# Antibody Fv edits against a Paracoccaceae DUF1127 protein

The target was a DUF1127 domain-containing protein from Paracoccaceae.

Target sequence: MHAAALSGPARSRTTTAANNTNHGLLLRVRAYFAGRRVERRTLEELGMTTNRELADLGLSRYDVPRIAALAGRQAAEKFLSA

Starting Fv, numbered sequentially along each chain: VH: QVQLQESGPGLVKPSETLSLTCTVSGFSLSDLADHWVRQAPGKGLEWLGVIYEENIALYNTPFTSRLTISVDTSKNQFSLKLSSVTAADTAVYYCARNEKNQTIHWGQGTLVTVSS VL: EIVLTQSPDFQSVTPKEKVTITCRASQSVEDVLHWYQQKPDQSPKLLIKHASERASGIPSRFSGSGSGTDFTLTINSLEAEDAATYYCQQLLSSPRTFGQGTKLEIK

Backbone model:
Amino acid sequence: MHAAALSGPARSRTTTAANNTNHGLLLRVRAYFAGRRVERRTLEELGMTTNRELADLGLSRYDVPRIAALAGRQAAEKFLSA
Amino acid sequence: QVQLQESGPGLVKPSETLSLTCTVSGFSLSDLADHWVRQAPGKGLEWLGVIYEENIALYNTPFTSRLTISVDTSKNQFSLKLSSVTAADTAVYYCARNEKNQTIHWGQGTLVTVSS
Amino acid sequence: EIVLTQSPDFQSVTPKEKVTITCRASQSVEDVLHWYQQKPDQSPKLLIKHASERASGIPSRFSGSGSGTDFTLTINSLEAEDAATYYCQQLLSSPRTFGQGTKLEIK
């Protein structure tokens, strides 16, 4: 049982909204797809984990889609600030 | 041996923000899931929310507009801010942590009273 | 939201007796249900996970059973130290929820 999809490098980057909106269109599109890849991987890994194992880790099965979406958004944001 | 301890003001005025910190000490294999749970006097347990890593937070539905859970990994702490409090928010507040070895650790709890 | 309804709310019990506490879920939670014990002025303590698996260090007089919507916590020979409030918790559905609690006192 593994929560590796949730434990990616802990980088907290504070960027202003103006900095985020100044990124070019191609970079924003690539960030979107990087986020979608992380979201899918998170869904796959947690989908292979039983409901009992999820509970032992502090997760609930029916939170998984929202957790995966949030992980994808986090990955997109890290992509733009790299 | 992981230990959790809640800290923060025990008295908060209505309409203000309740702010608590959970300090985690002892050896921990990794942060997995950090929870806040509360218990109004004479009442049952109520799960408030959870944070995974630094910024993947989920909140119980009644609290989505008022509650923020955050992490300070450099201090091994996680925090709760509950805005616009009323007397209904008077409770003992507990922090808890799930670890990757499938154990759960609870703090001792701290009473927060919302009163003018 | 899955509502967990415990029965009874309160029970006064003679030492050495068998005690049964029930928890009924408003919809199936499979076996993703835990039982907690909370003694006065203490934090909750995990007793039973996954409906029937005793947590580490829990005495064998505690047992759990059930799946789906109906669950039972049994204490097979009550000790004085078992005076506490007992809660069930489901962790299958969002938000995770607790039952309202069952308070046990010693006669």

All structures and outcomes here were predicted by computer, and none was tested experimentally.

1. The first mutant changed heavy tyrosine 52 to tryptophan and heavy glutamine 102 to glycine. It was expected to help and replaced the starting design as the template. Heavy Tyr52 had hydrogen-bonded to the target's Gly58 backbone and rested against Leu59 and Ile67. Tryptophan gave up the bond, kept both nonpolar contacts and reached target Leu46. Heavy Gly102 largely withdrew from target Asp56, and light Arg96 lost its salt bridge to target Asp63. The larger ring may have suited the hydrophobic patch, though neither edit was tested alone.

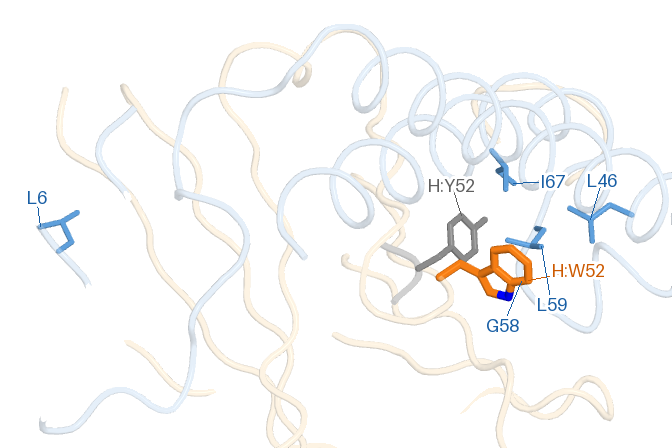
Heavy tyrosine 52 (old side chain, gray) to tryptophan (new, orange), with target Leu6, Leu46, Gly58, Leu59 and Ile67 in blue. Throughout, dashed lines are the polar contacts of just the one model drawn; some don't hold up in repeat predictions, and the text doesn't count them.

2. Light serine 93 to glutamate, paired with light arginine 96 to tryptophan, was expected to hurt badly and was dropped. Glutamate lay against target Tyr62, as serine had. Tryptophan covered target Gly58 and Leu59 but lacked arginine's hydrogen bond to the Gly58 backbone, and heavy Ala33 and His35 lost their packing there. A bulky ring may have been a poor substitute for that flexible donor.

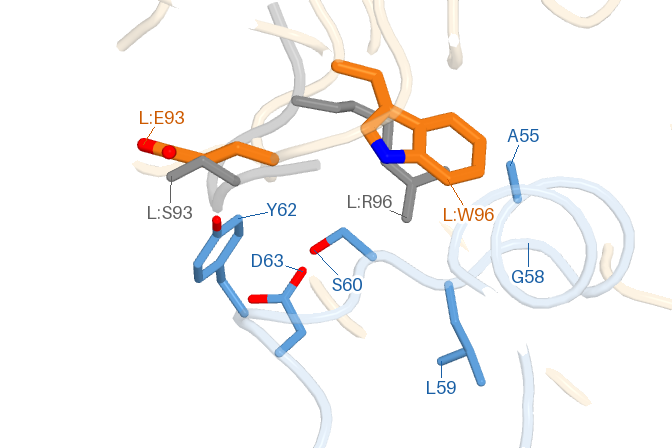
Light arginine 96 to tryptophan and serine 93 to glutamate, with target Gly58, Leu59, Tyr62 and Asp63.

3. This mutant took heavy glutamate 54 to asparagine and light leucine 92 to glycine. The pair was expected to help and entered the template. Heavy position 54, previously without a stable contact, made a backbone hydrogen bond to target Gln74. Light Leu92 had touched target Asn51 and Arg61 and bonded to the backbone of Arg61 and Tyr62; glycine only grazed target Ser60 and Tyr62. Heavy Trp52 and light Arg96 gained hydrogen bonds to the target backbone at Leu57 and Ala55 respectively, so a resettling of the loops may have outweighed the losses.

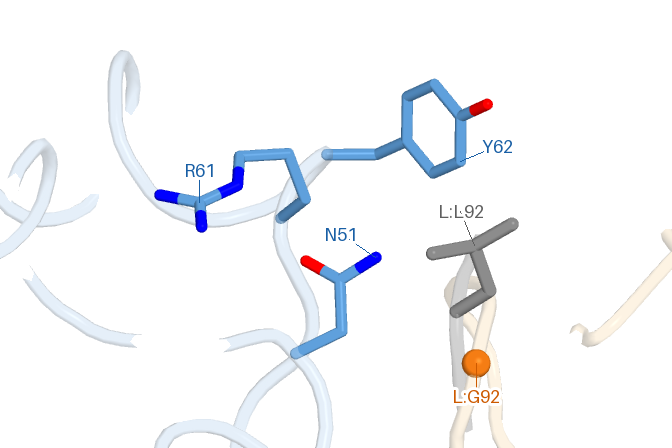
Light leucine 92 to glycine, with target Asn51, Arg61 and Tyr62.

4. Heavy asparagine 98 to valine came with light glutamate 53 to aspartate. Expected to hurt greatly, they were not kept. Asparagine had skimmed target Ala55, Asp56 and Gly58, whereas valine skimmed only Asp56. The shorter light Asp53 still formed the salt bridge to target Arg52. These small contact changes did not explain so large a setback.

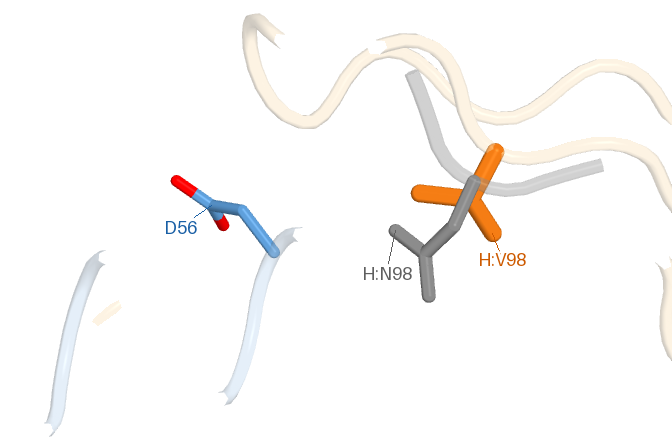
Heavy asparagine 98 to valine near target Asp56, with the old binder laid onto the new pose.

5. Changing heavy alanine 33 to glycine and light serine 93 to aspartate was expected to hurt, so the template stood. Heavy Gly33 turned a faint contact with target Leu57 into a backbone-to-backbone hydrogen bond, and light Asp93 stayed against target Tyr62. However, light Arg96 lost its bond to target Ala55 and its packing against Gly58, which may have cost more than was gained.

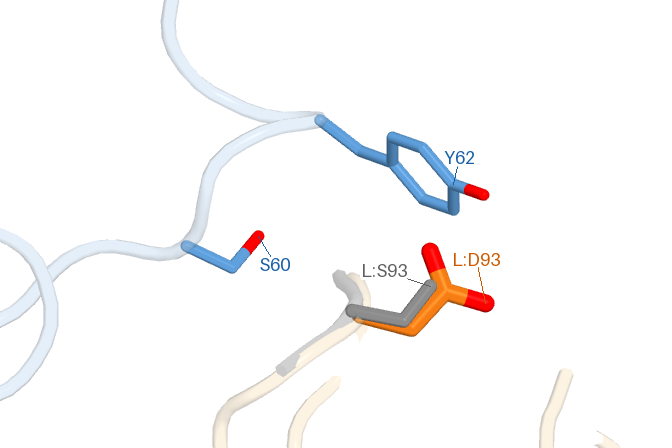
Light serine 93 to aspartate near target Ser60 and Tyr62, with the old binder overlaid on the new pose.

6. The edits were heavy asparagine 98 to isoleucine and light aspartate 31 to tryptophan. This mutant was expected to hurt severely and was discarded. It could not be placed reliably on the target, leaving its contacts unknown. Light Asp31 had formed a salt bridge with target Arg52, which uncharged tryptophan could not supply, but a nonpolar isoleucine near target Asp56 may also have been at fault.

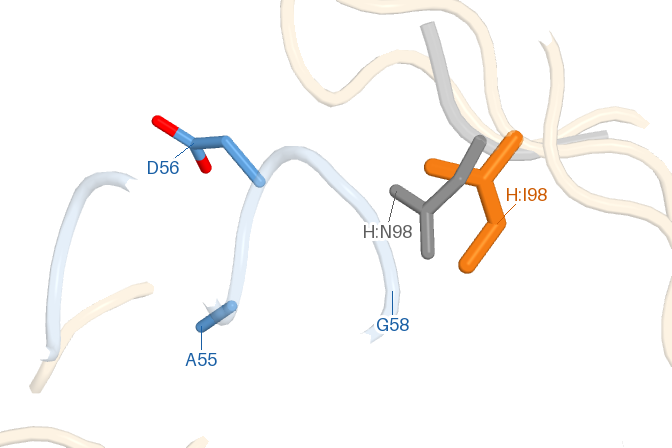
Heavy asparagine 98 to isoleucine, with target Ala55, Asp56 and Gly58.

7. Together, heavy histidine 35 to asparagine and heavy alanine 57 to isoleucine were expected to hurt a great deal, and neither was retained. Heavy position 35 lost its faint contact with target Gly58, while isoleucine, like alanine, only brushed target Leu70. The harm may have been indirect, since heavy Trp52 and light Arg96 both lost their hydrogen bonds to the target backbone.

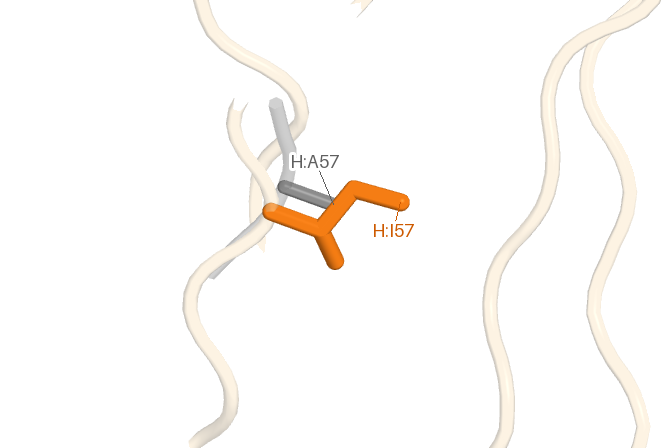
Heavy alanine 57 to isoleucine, with no target residue near enough to be drawn.

8. A mutant combining light aspartate 31 to asparagine with light serine 94 to valine was expected to hurt sharply and was set aside. Neutral asparagine gave up the salt bridge to target Arg52. Serine had hydrogen-bonded to target Asp63 and, through backbone, to Ser60; valine, lacking a hydroxyl, merely leaned on Asp63. Either polar loss could have mattered, as could light Arg96 losing its bond to target Ala55.

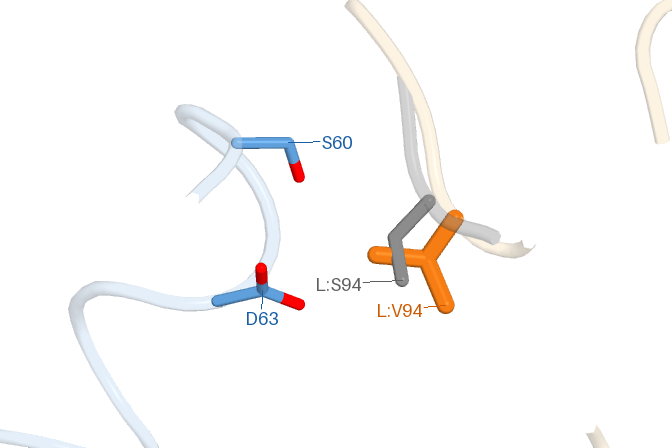
Light serine 94 to valine near target Ser60 and Asp63, with the old binder laid onto the new pose.

9. Next came light valine 32 to leucine and light alanine 55 to glutamate. They were expected to help, and this mutant became the template. Valine had packed against target Asn51 alone, while the longer leucine also reached Arg52 and Ala55 on the same helix. Light position 55 had no stable target contact before or after. Fuller coverage of the helix was a plausible cause, although a contribution from the glutamate could not be excluded.

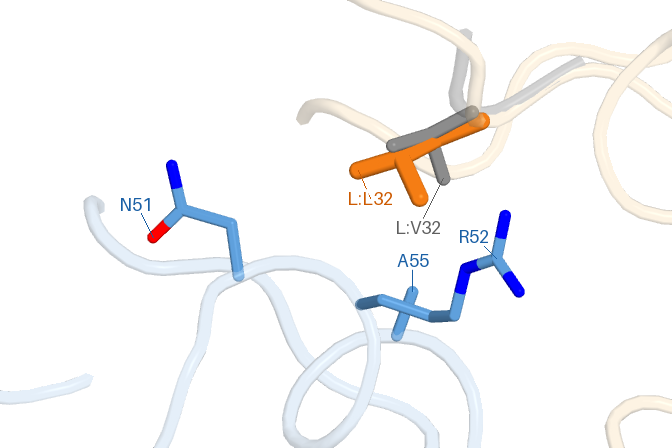
Light valine 32 to leucine near target Asn51, Arg52 and Ala55, with the old binder overlaid on the new pose.

10. Heavy glutamate 53 to proline with heavy asparagine 101 to glycine was expected to make little difference, and the template was kept. Neither residue at heavy 53 engaged the target steadily, and both at heavy 101 only grazed target Asp56. There was apparently little to lose at either site.

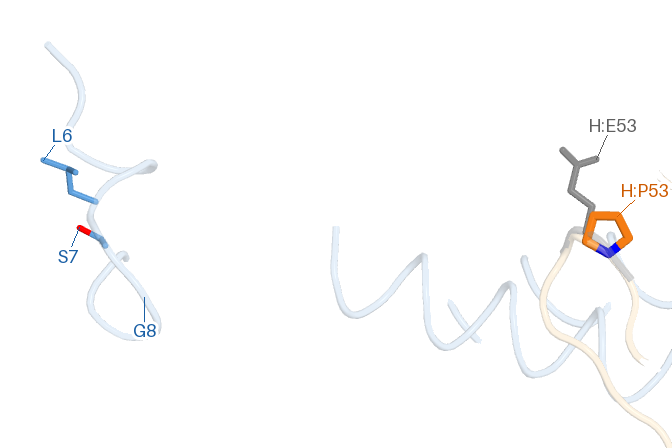
Heavy glutamate 53 to proline, with target Leu6, Ser7 and Gly8.

11. This mutant changed heavy asparagine 98 to glutamine and light leucine 91 to valine. It was expected neither to help nor to hurt and was not adopted. Where asparagine had made only glancing contacts, the longer amide hydrogen-bonded to the backbone of target Ala55 and Asp56 and pressed against Asp56. Valine kept a faint contact with target Ala55 but lost one with Leu59. The added bonds brought no evident net gain.

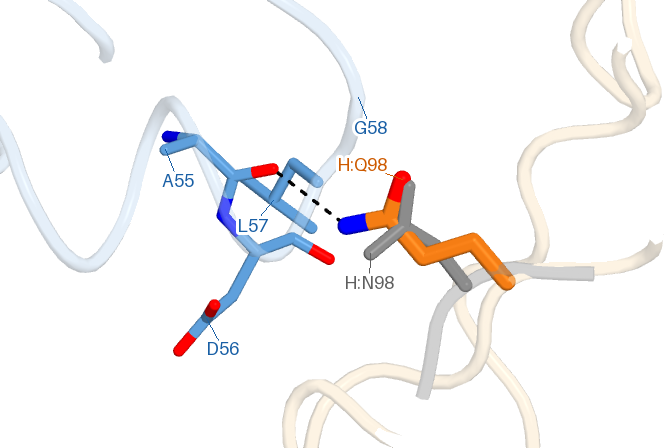
Heavy asparagine 98 to glutamine, with target Ala55, Asp56, Leu57 and Gly58.

12. Heavy aspartate 31 to asparagine was paired with heavy asparagine 98 to glutamine. No real change was expected, and the template stayed. Heavy position 31 traded a marginal contact with target Leu57 for packing against Leu6. Glutamine again bonded to the target's Ala55 backbone and lay against Asp56, suggesting that it was tolerated without being an advantage.

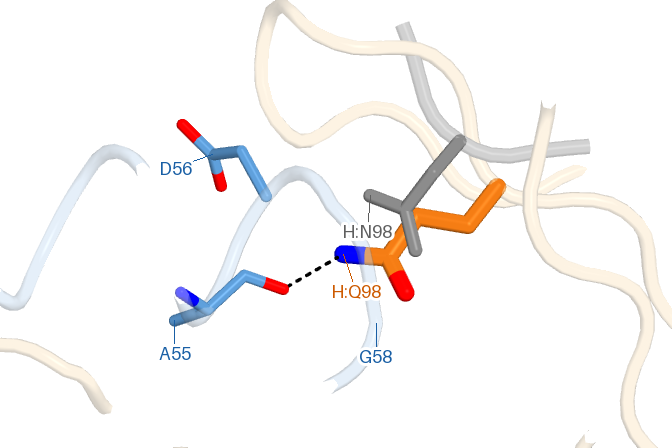
Heavy asparagine 98 to glutamine, with target Ala55, Asp56 and Gly58.

13. Combining heavy asparagine 101 to glycine with light leucine 91 to valine was expected to be roughly neutral, so neither went forward. Glycine still skimmed target Asp56, and valine sat more snugly on target Ala55 than leucine had, while heavy Ile56 slipped off target Gln74. Both edits had now appeared in neutral mutants with different partners, pointing to tolerant positions.

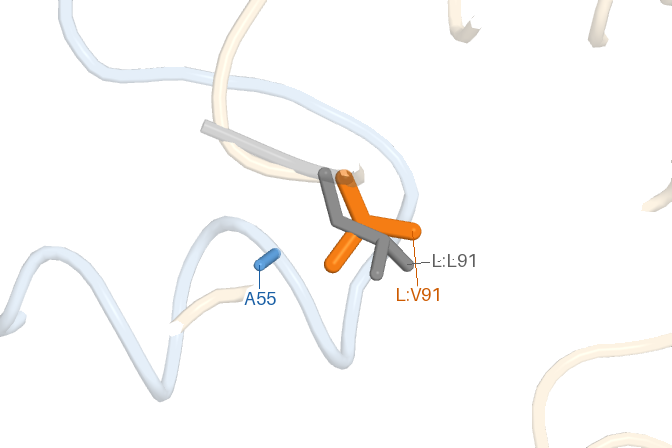
Light leucine 91 to valine, with target Ala55.

14. Heavy glutamate 53 to phenylalanine and heavy lysine 100 to histidine were jointly expected to hurt and were left out. Phenylalanine, like glutamate, found no steady partner on the target. Histidine grazed target Asp56, as lysine had, and also Leu57. The contacts offered no clear reason for the decline.

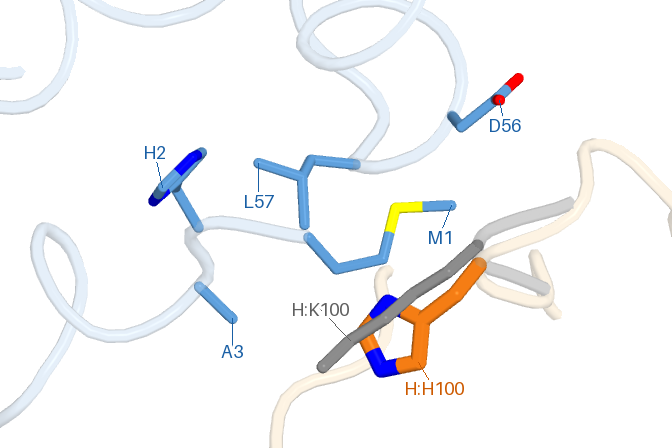
Heavy lysine 100 to histidine, with target Met1, His2, Ala3, Asp56 and Leu57.

15. Heavy leucine 58 to tyrosine accompanied light glutamate 53 to glutamine. The mutant was expected to hurt substantially, and the template was unchanged. Tyrosine kept leucine's contacts with target Asp63 and Arg66 but missed Ile67. Neutral glutamine reduced the salt bridge with target Arg52 to a passing touch. The lost hydrophobic contact, the lost charge or both may have been responsible.

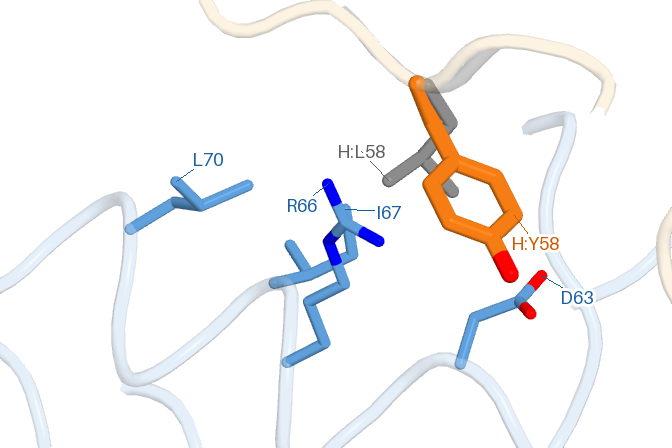
Heavy leucine 58 to tyrosine, with target Asp63, Arg66, Ile67 and Leu70.

The best design was mutant 9, predicted to be far better than the start and to have a confidently placed interface. It carried heavy Trp52, Asn54 and Gly102 and light Leu32, Glu55 and Gly92.

Final Fv: VH: QVQLQESGPGLVKPSETLSLTCTVSGFSLSDLADHWVRQAPGKGLEWLGVIWENNIALYNTPFTSRLTISVDTSKNQFSLKLSSVTAADTAVYYCARNEKNGTIHWGQGTLVTVSS VL: EIVLTQSPDFQSVTPKEKVTITCRASQSVEDLLHWYQQKPDQSPKLLIKHASERESGIPSRFSGSGSGTDFTLTINSLEAEDAATYYCQQLGSSPRTFGQGTKLEIK

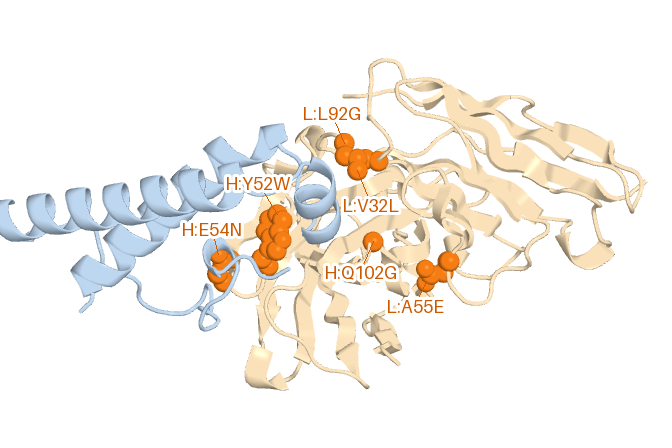
The final complex, with the target pale blue, the binder pale orange and side chains that differ from the start as orange spheres.

On the heavy chain, the predictions favored nonpolar side chains over the target's hydrophobic patch: heavy Trp52 on target Leu59 and Ile67, heavy Ile56 on target Leu70 and Ala71, and heavy Leu58 on target Ile67 and Arg66. They also favored donors to the target backbone, with heavy Trp52 bonding to Leu57 and light Arg96 to Ala55. Heavy Asn54 added a backbone hydrogen bond to target Gln74.

On the light chain, they favored acidic Asp31 and Glu53 around target Arg52, with the longer aliphatic light Leu32 along the same target helix. Polar light Glu30, His50 and Ser94 supplied hydrogen bonds to target Asn51, Asp56 and Asp63 respectively.

Because edits came in pairs, blame for any single one remained tentative. The predictions disfavored mutants that replaced either acid beside target Arg52, put an acid at light 93, valine at light 94 or tryptophan at light 96, or loosened the bonds to the target backbone. They also went against mutants with tyrosine at heavy 58 or a branched nonpolar residue at heavy 98, where an amide appeared the safer choice.